# Fitting a helical minibinder to an HxlR-type domain

A surface that mixes hydrocarbon with charge poses a chemical problem. A binder must cover the nonpolar side chains while giving the polar groups beside them either a partner or access to water. The site considered here, on an HTH hxlR-type domain-containing protein from Nitrososphaerota, is such a surface, and the binder is a helical protein of 88 residues.

Target sequence: MDDGDFVIFLRMLSKKGFLETLFHINDKKDVHYNELQKYLMKKKIVSSQASVTIILNGLTNLGLLDRFIIDGKPPRTSYSISKAGKSVLTQLSNLKKTL

Starting binder: NKKKEFKELLKIAKKKMKKITKKLLKEVDDKKKKKKIIKKGKEVIDQLEDIVEEAADDDDVDEDDLQDFLFDLVRLSSFKLRKIVKKQ

Co-folded model of the target and the binder:
Amino acid sequence: MDDGDFVIFLRMLSKKGFLETLFHINDKKDVHYNELQKYLMKKKIVSSQASVTIILNGLTNLGLLDRFIIDGKPPRTSYSISKAGKSVLTQLSNLKKTL
Amino acid sequence: NKKKEFKELLKIAKKKMKKITKKLLKEVDDKKKKKKIIKKGKEVIDQLEDIVEEAADDDDVDEDDLQDFLFDLVRLSSFKLRKIVKKQ
């Protein structure tokens, strides 16, 4: 990843609710969309359902979440932290300790 | 009208993403790489549609913030697709 791509990555990751959501999914392992929506709104991390969708699609696009469909009626979307997502959180936690 | 503006943003973002995908497909002869690029391009299109669909029904979503997010998402997706092109 070159410097320009890295700056855009950091810009997207720094948006409201992104890191908090990533940390939450890392703690919970596999989380359904509805559970994430309830948690994020209860904790006032987001104020709307559109923000939940924006964050989850953004984090998945960054490669930090794995998205999968659980069969059923209706099918349910689930998220787990990716290997890259765990690595990013570990490095960000170390950075926070340095600052 | 907010819904009209958001649908126009979606149209622009999808057009940008499709143009990038088409350009990169011309640079690749490998059948497996072509399939990967097509699949990833469609995934991004689906992501753009999902985002705008939810945003259009939400009074709190600002048009400028949505535009910036959609264009950043397309740009990061473009970089990821270029990695597929360059991979051995």
């Amino acid at each position: 990843m070159d410097d320009g791509d890295f700056v855009i990555f950091l810009r997207m990751l720094s948006k409201k609710g992104f890191l908090e959501t990533l940390f939450h999914i890392n703690d919970k392992k596999d989380v359904h969309y509805n559970e994430l929506q309830k948690y994020l709104m209860k904790k006032k991390i987001v104020s709307s359902q559109a923000s939940v969708t924006i964050i989850l699609n953004g984090l998945t696009n960054l490669g930090l979440l794995d998205r999968f469909i659980i069969d059923g009626k209706p099918p349910r979307t689930s998220y787990s932290i990716s290997k890259a997502g765990k690595s990013v959180l570990t490095q960000l936690s170390n950075l926070k300790k340095t600052l | 009208n907010k819904k009209k503006e958001f649908k126009e943003l979606l149209k622009i973002a999808k057009k940008k993403m499709k143009k990038i995908t088409k350009k990169l497909l011309k640079e690749v002869d490998d059948k497996k790489k072509k399939k990967k690029i097509i699949k990833k391009g469609k995934e991004v299109i689906d992501q753009l549609e999902d985002i705008v669909e939810e945003a259009a029904d939400d009074d709190d979503v600002d048009e400028d913030d949505l535009q910036d997010f959609l264009f950043d998402l397309v740009r990061l997706s473009s970089f990821k697709l270029r990695k597929i092109v360059k991979k051995q």

All structures and binding outcomes below come from computational assessment of predicted interfaces, and none is measured.

At the start, the binder's third helix lays Phe69 and Leu76 across a patch formed by target Ile8, Phe9, Met12, Phe18 and Ile54, while binder Asp72 pairs with target Arg11. The second helix runs along the target from Gln49 to Asn61. Each mutant is built on and compared with the reference, meaning the best design so far.

## Ile51→Val and Asp72→Glu

Introduced into the starting binder, Ile51→Val and Asp72→Glu are a predicted setback for binding. In the reference, Ile51 on helix 2 rests against target Ile54 and Asn57, and Asp72 on helix 3 touches target Ile8 beside its salt bridge to Arg11. One side chain loses a carbon and the other gains one. The mutant cannot be placed reliably on the target, so contacts offer no explanation. Neither change is kept.

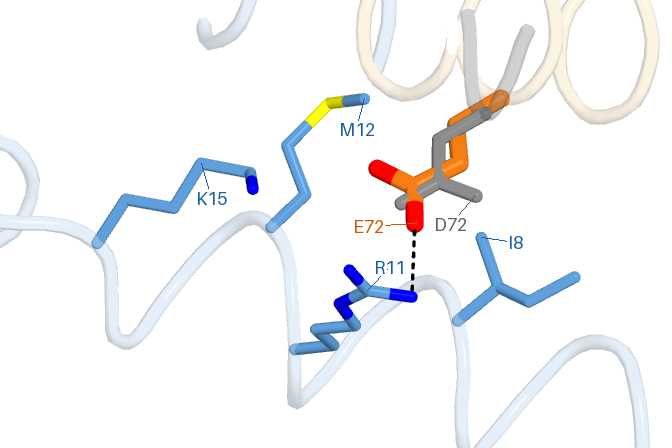
Asp72→Glu, with the old side chain in gray, the new one in orange, and target Ile8, Arg11, Met12 and Lys15 in blue. These views use one predicted model apiece and draw its polar contacts as dashes; the description keeps to bonds found in a majority of the models.

## Leu73→Met

Leu73→Met is expected to strengthen the complex. Leucine at this helix 3 position meets only target Asn61, whereas methionine also reaches target Met12. Its longer, unbranched chain probably extends more easily toward the nonpolar patch. Binder Gln47 and Leu76 also gain packing, against target Asn61 and Asp5 respectively. This mutant becomes the reference.

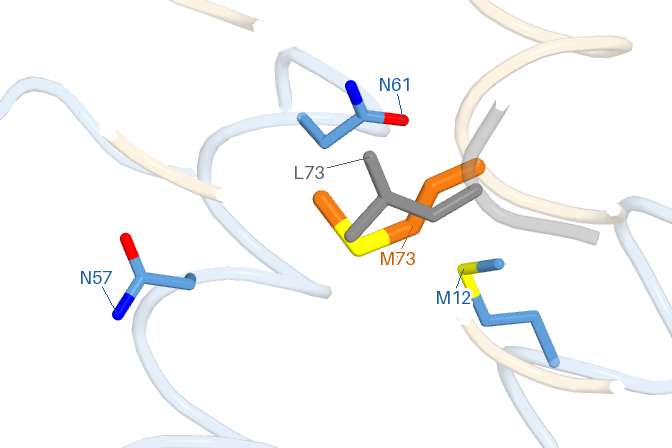
Leu73→Met beside target Met12, Asn57 and Asn61.

## Glu54→Leu and Ala55→Leu

Predicted binding after Glu54→Leu and Ala55→Leu is far worse than that of the reference. On helix 2, Glu54 hydrogen-bonds to target Gln49 and lies against Ala50 and Thr53, while Ala55 only grazes target Ala50. Two leucines may crowd this junction, but no dependable arrangement of the complex emerges to show it. Both are discarded.

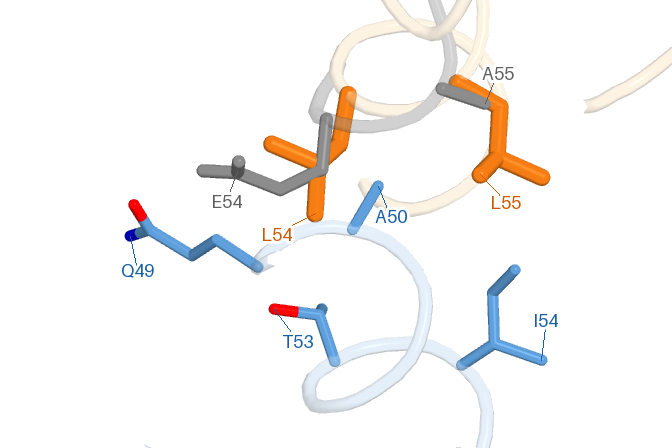
Glu54→Leu and Ala55→Leu with target Gln49, Ala50, Thr53 and Ile54.

## Asp72→Glu and Arg75→Met

Under Asp72→Glu and Arg75→Met, modelled binding is worse. Glu72 keeps the salt bridge to target Arg11 and adds one to Lys15. A turn further along helix 3, Met75 still touches target Ile8 but cannot replace arginine's ion pair with target Asp5. A new salt bridge thus need not mean a better design, and the reference stands.

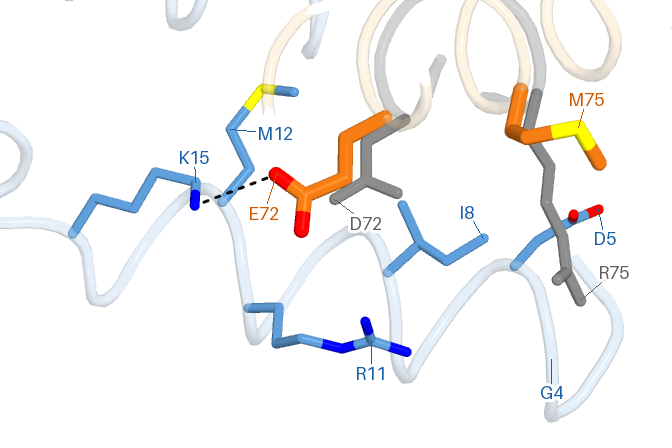
Asp72→Glu and Arg75→Met near target Asp5, Ile8, Arg11 and Lys15.

## Asp50→Gly and Phe69→Tyr

Once Asp50→Gly and Phe69→Tyr are introduced, the predicted interaction weakens. Glycine removes a salt bridge to target Arg67 and may loosen helix 2. Tyr69 retains phenylalanine's contacts with target Lys15, Phe18 and Ile54 but loses Met12, perhaps because the added hydroxyl fits poorly. Either change could be responsible, and both are dropped.

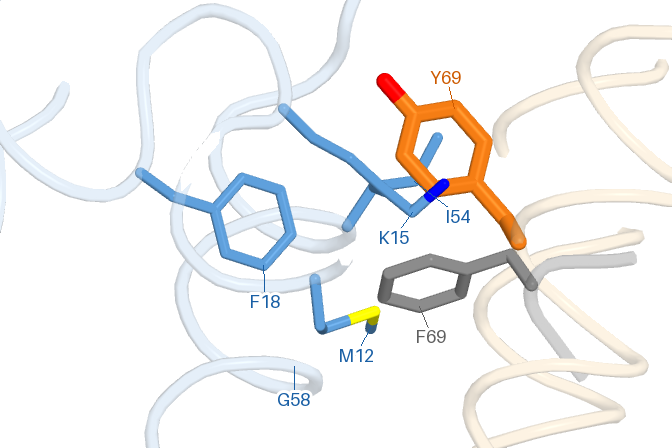
Phe69→Tyr among target Met12, Lys15, Phe18 and Ile54.

## Gln47→Asn

In this binder, Gln47→Asn is a computed setback for binding. Gln47, on helix 2, lies against target Asn57 and Asn61 and hydrogen-bonds to the latter. Asn47 bonds to target Arg67 and, through its backbone, to Asn57, but loses Asn61. The shorter amide seems unable to reach the more useful partner, so glutamine stays.

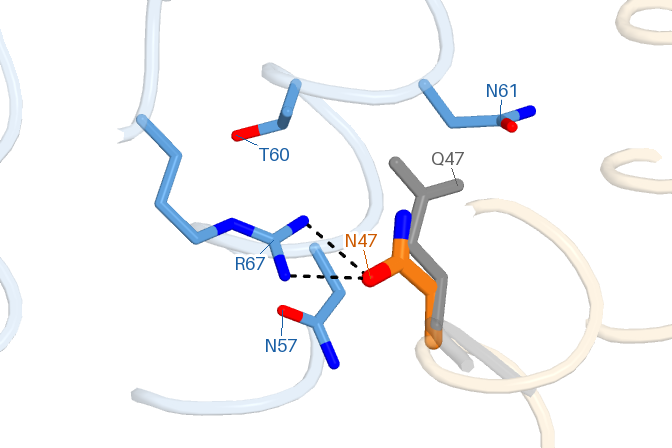
Gln47→Asn with target Asn57, Thr60, Asn61 and Arg67.

## Asp58→Val and Arg75→Ile

Asp58→Val and Arg75→Ile are expected to weaken the complex greatly. Asp58, in the loop between helices 2 and 3, hydrogen-bonds to target Ser48, and Arg75 pairs with target Asp5. Branched hydrocarbons can do neither job, although the mutant's placement is too uncertain to trace the loss to particular contacts. The reference is unchanged.

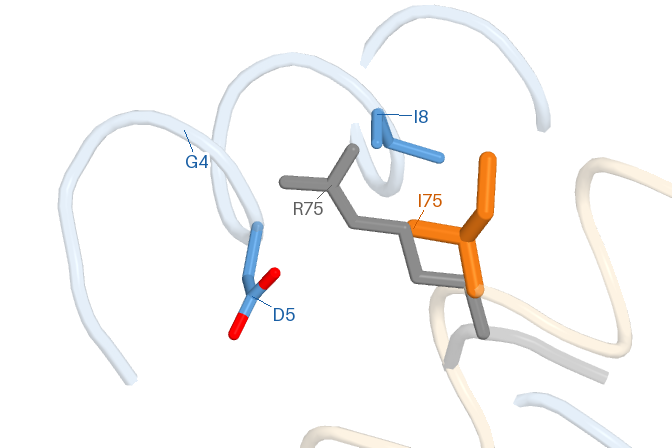
Arg75→Ile near target Gly4, Asp5 and Ile8.

## Glu54→Ala

Modelled binding after Glu54→Ala is better than that of the reference. Alanine gives up target Gln49, hydrogen bond included, yet still touches target Ala50 and Thr53. Binder Asp72 also gains contact with target Met12. Plausibly, the glutamate's bond does not repay the cost of stripping water from its charge, while a small, helix-favoring residue sits comfortably here. Ala54 joins Met73 in the reference.

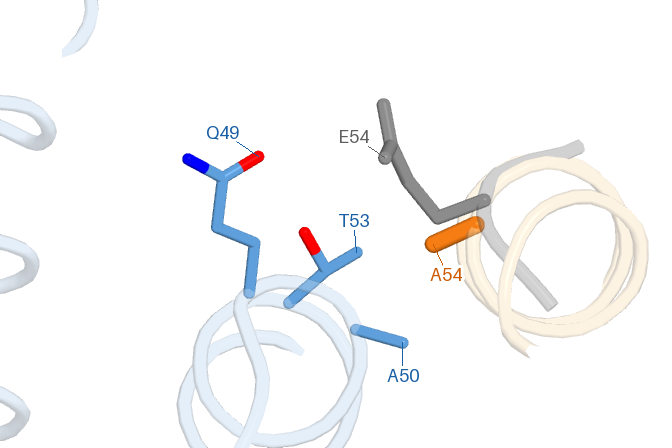
Glu54→Ala opposite target Gln49, Ala50 and Thr53.

## Gln47→Asn with Ala54 in place

Under Gln47→Asn, now made in the updated reference, predicted binding is again worse. Asparagine hydrogen-bonds to target Arg67 but holds none of glutamine's contacts with target Asn57 and Asn61. The repeat supports the idea that reach matters here, and Gln47 remains.

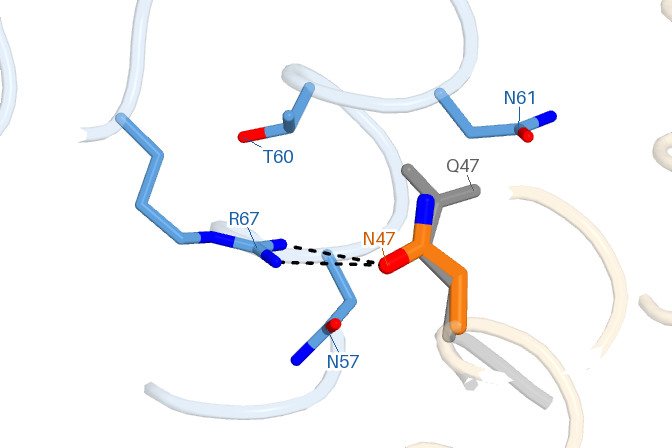
Gln47→Asn alongside target Asn57, Asn61 and Arg67.

## Asp58→Phe

Once Asp58→Phe is introduced, the computed interaction weakens. The ring keeps contact with target Ala50 and adds Gln49, but the hydrogen bond to target Ser48 disappears. Extra nonpolar contact appears a poor trade at this polar edge, and the loop keeps its aspartate.

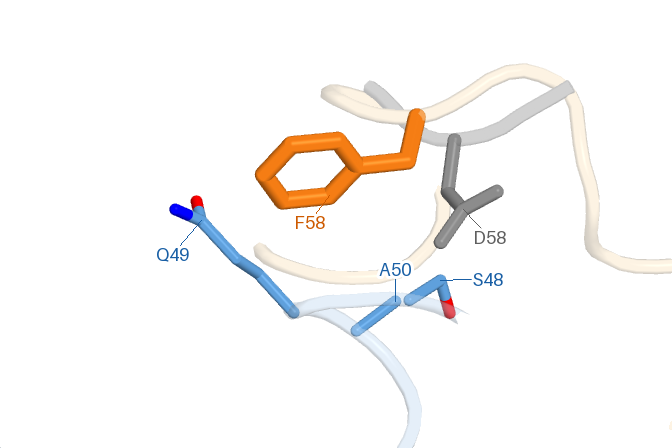
Asp58→Phe beside target Ser48, Gln49 and Ala50.

## Phe69→Trp

Introduced alone, Phe69→Trp is a large setback for predicted binding. Tryptophan meets the same target residues as phenylalanine: Met12, Lys15, Phe18 and Ile54. Elsewhere, the binder's loop gains hydrogen bonds to target Ser47 and Ser51, while Leu76 loses its packing against target Asp5 and Lys80 its packing against target Leu62. This pattern suggests that the larger ring shifts helix 3 out of position. Phe69 is retained.

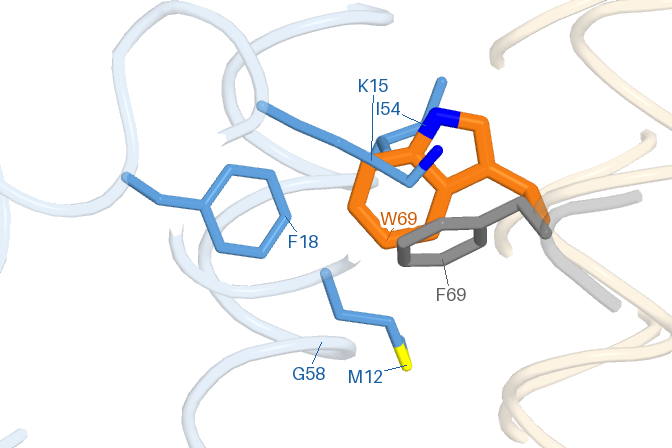
Phe69→Trp among target Met12, Lys15, Phe18 and Ile54.

## Gln47→Asp

Gln47→Asp is expected to weaken the complex. Aspartate still hydrogen-bonds to target Asn61, and it adds a salt bridge to target Arg67 and a bond from its own backbone to target Asn57. It does lose glutamine's packing against Asn61. As with asparagine, a shorter chain may be the difficulty, though the contacts alone hardly predict this result. The change is set aside.

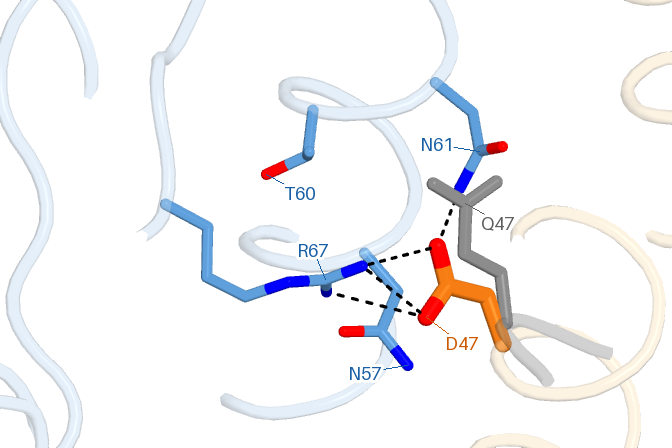
Gln47→Asp with target Asn57, Asn61 and Arg67.

## Asp72→Glu and Lys80→Val

Computed binding after Asp72→Glu and Lys80→Val is far worse than that of the reference. Glu72 again pairs with target Arg11 and Lys15, but loses Met12. Further along helix 3, Lys80 lies against target Leu62 and donates a hydrogen bond to its backbone, whereas valine merely brushes target Asn61. Losing that anchor probably contributes, and neither change is carried forward.

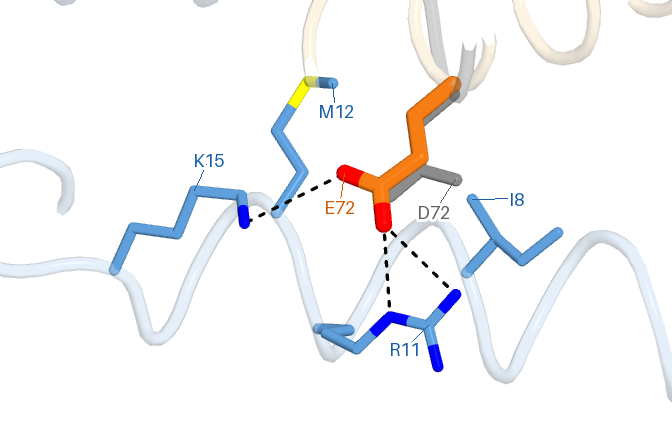
Asp72→Glu near target Ile8, Arg11, Met12 and Lys15.

## Ile51→Ser and Arg75→Ile

Under Ile51→Ser and Arg75→Ile, predicted binding is essentially unaffected. Ser51 exchanges packing against target Ile54 and Asn57 for a hydrogen bond to Asn57. Ile75 keeps target Ile8 but loses the ion pair with target Asp5. Both changes may be tolerated, or their effects may cancel. With no clear gain, the reference stands.

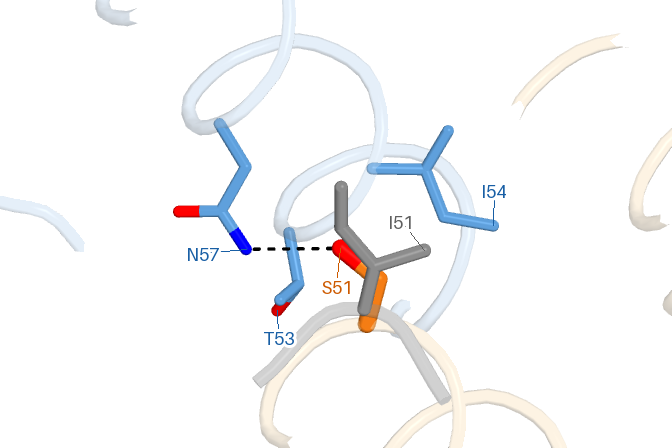
Ile51→Ser opposite target Thr53, Ile54 and Asn57.

## Gln47→Glu and Ala55→Val

Once Gln47→Glu and Ala55→Val are introduced, the modelled interaction weakens. Glu47 preserves glutamine's contacts, Val55 reaches target Ile54, and binder Asp72 loses target Met12. These contacts leave the cause unclear: a partly buried charge at binder position 47 and extra bulk at 55 are both candidates. Both changes are dropped.

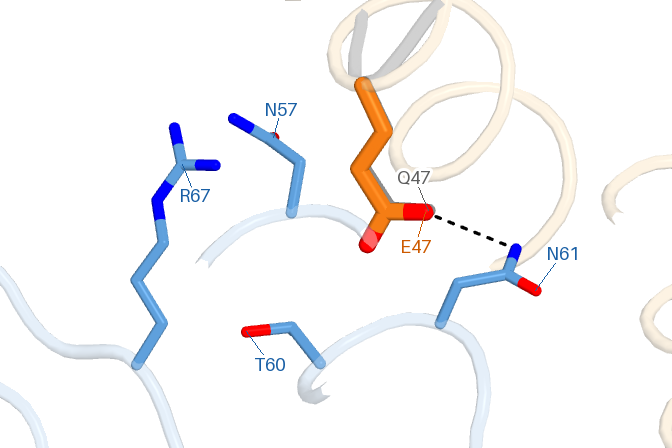
Gln47→Glu beside target Asn57, Asn61 and Arg67.

## Ala55→Leu

On its own, Ala55→Leu is a major predicted setback for binding. Where alanine just skims target Ala50, leucine presses on target Ile54. Binder Ile51 loses that same partner, and binder Asp72 and Leu76 lose target Met12 and Asp5 respectively. The leucine seems to act as a wedge, which could also account for the earlier double-leucine result. Ala55 stays.

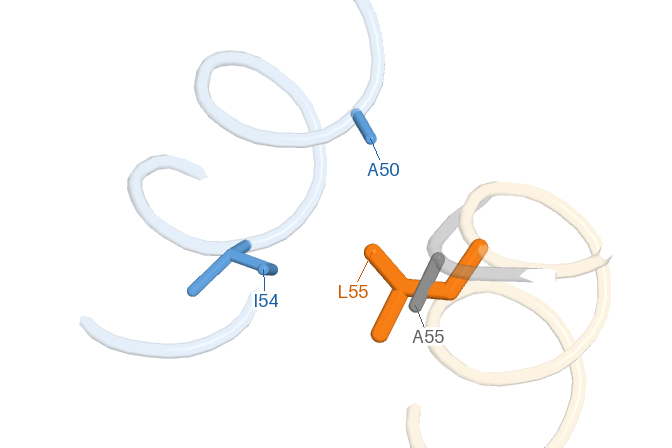
Ala55→Leu with target Ala50 and Ile54.

## Arg75→Lys

Arg75→Lys is expected to leave the complex about as stable as before. Lysine maintains contact with target Ile8 but makes no salt bridge to target Asp5, suggesting that this ion pair contributes little. The reference keeps arginine.

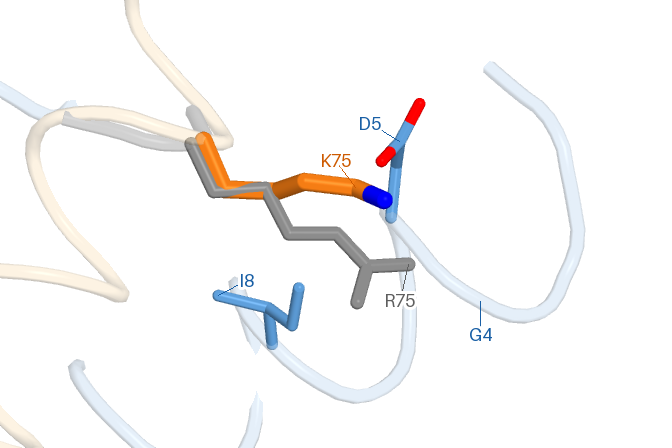
Arg75→Lys near target Gly4, Asp5 and Ile8.

## Leu76→Met and Lys80→Arg

Predicted binding after Leu76→Met and Lys80→Arg is better than that of the reference. Met76 retains leucine's contacts with target Asp5, Ile8, Phe9 and Met12 and extends to Leu62. Arg80 still rests on target Leu62, while its hydrogen bond moves from that residue's backbone to the backbone of target Asn61. Fuller coverage of the nonpolar patch may help, but the two contributions cannot be separated. Both enter the reference.

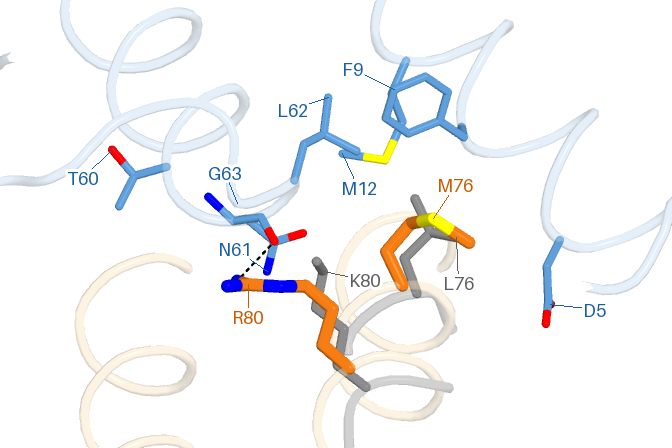
Leu76→Met and Lys80→Arg with target Asp5, Phe9, Met12, Asn61 and Leu62.

## Asp50→Glu and Phe79→Ser

Under Asp50→Glu and Phe79→Ser, computed binding is better. In the current reference, Asp50 makes only glancing contact with target Thr53 and Asn57. The longer glutamate hydrogen-bonds to Asn57 and forms a salt bridge with target Arg67. On helix 3, Ser79 replaces a ring contact to target Met1 with packing and a hydrogen bond to target Asp5. Either new polar pairing could explain the gain, and both changes are kept.

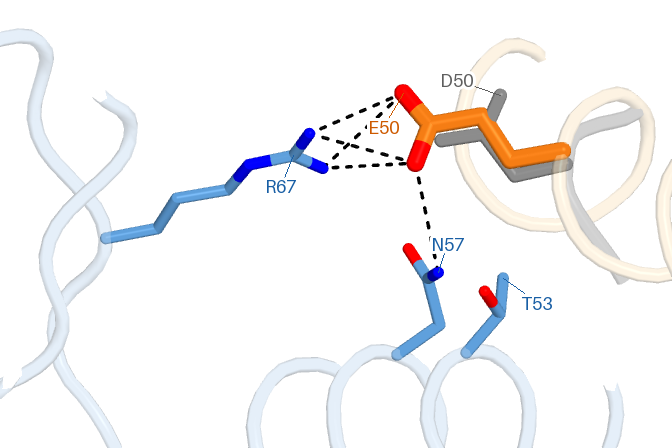
Asp50→Glu beside target Thr53, Asn57 and Arg67.

## The resulting design

The best design carries Asp50→Glu, Glu54→Ala, Leu73→Met, Leu76→Met, Phe79→Ser and Lys80→Arg. It is predicted to bind far better than the starting binder, and its interface is modelled with confidence.

Final binder: NKKKEFKELLKIAKKKMKKITKKLLKEVDDKKKKKKIIKKGKEVIDQLEEIVEAAADDDDVDEDDLQDFLFDMVRMSSSRLRKIVKKQ

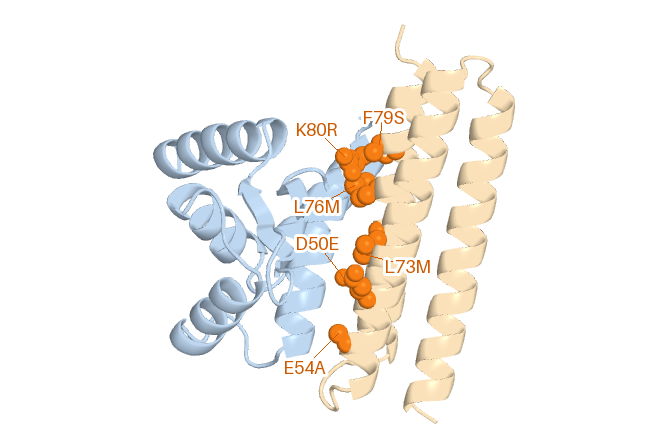
The whole final complex, with the target in pale blue, the binder in pale orange and side chains that differ from the start as orange spheres.

## What this target wants from a binder

The predictions favor a nonpolar center on binder helix 3, with phenylalanine at 69 and flexible methionines at 73 and 76. Phe69 and Met76 cover the patch around target Met12. Met73 helps as a single change, although in the final complex it retains only its contact with target Asn61.

Around that center, they favor polar side chains of suitable reach: Gln47 for target Asn61, Glu50 for target Asn57 and Arg67, Asp58 for target Ser48, and Asp72 for target Arg11. Binder Ser77 and Arg80 also hydrogen-bond to target Asn61, and Ser79 to target Asp5. Support for Glu50, Met76, Ser79 and Arg80 comes only from paired changes, and Ser77 is never varied.

Where helix 2 passes target Ala50, the predictions favor alanine at binder positions 54 and 55, while positions 51 and 75 appear to allow some variation. They disfavor bulk at 55, tryptophan at 69, a shortened side chain at 47 and a hydrophobic residue at 58. Glutamate at 72, tyrosine at 69 and valine at 80 are also suspect, though none is tested alone. An added contact is most promising when the existing packing and hydrogen bonds can stay in place around it.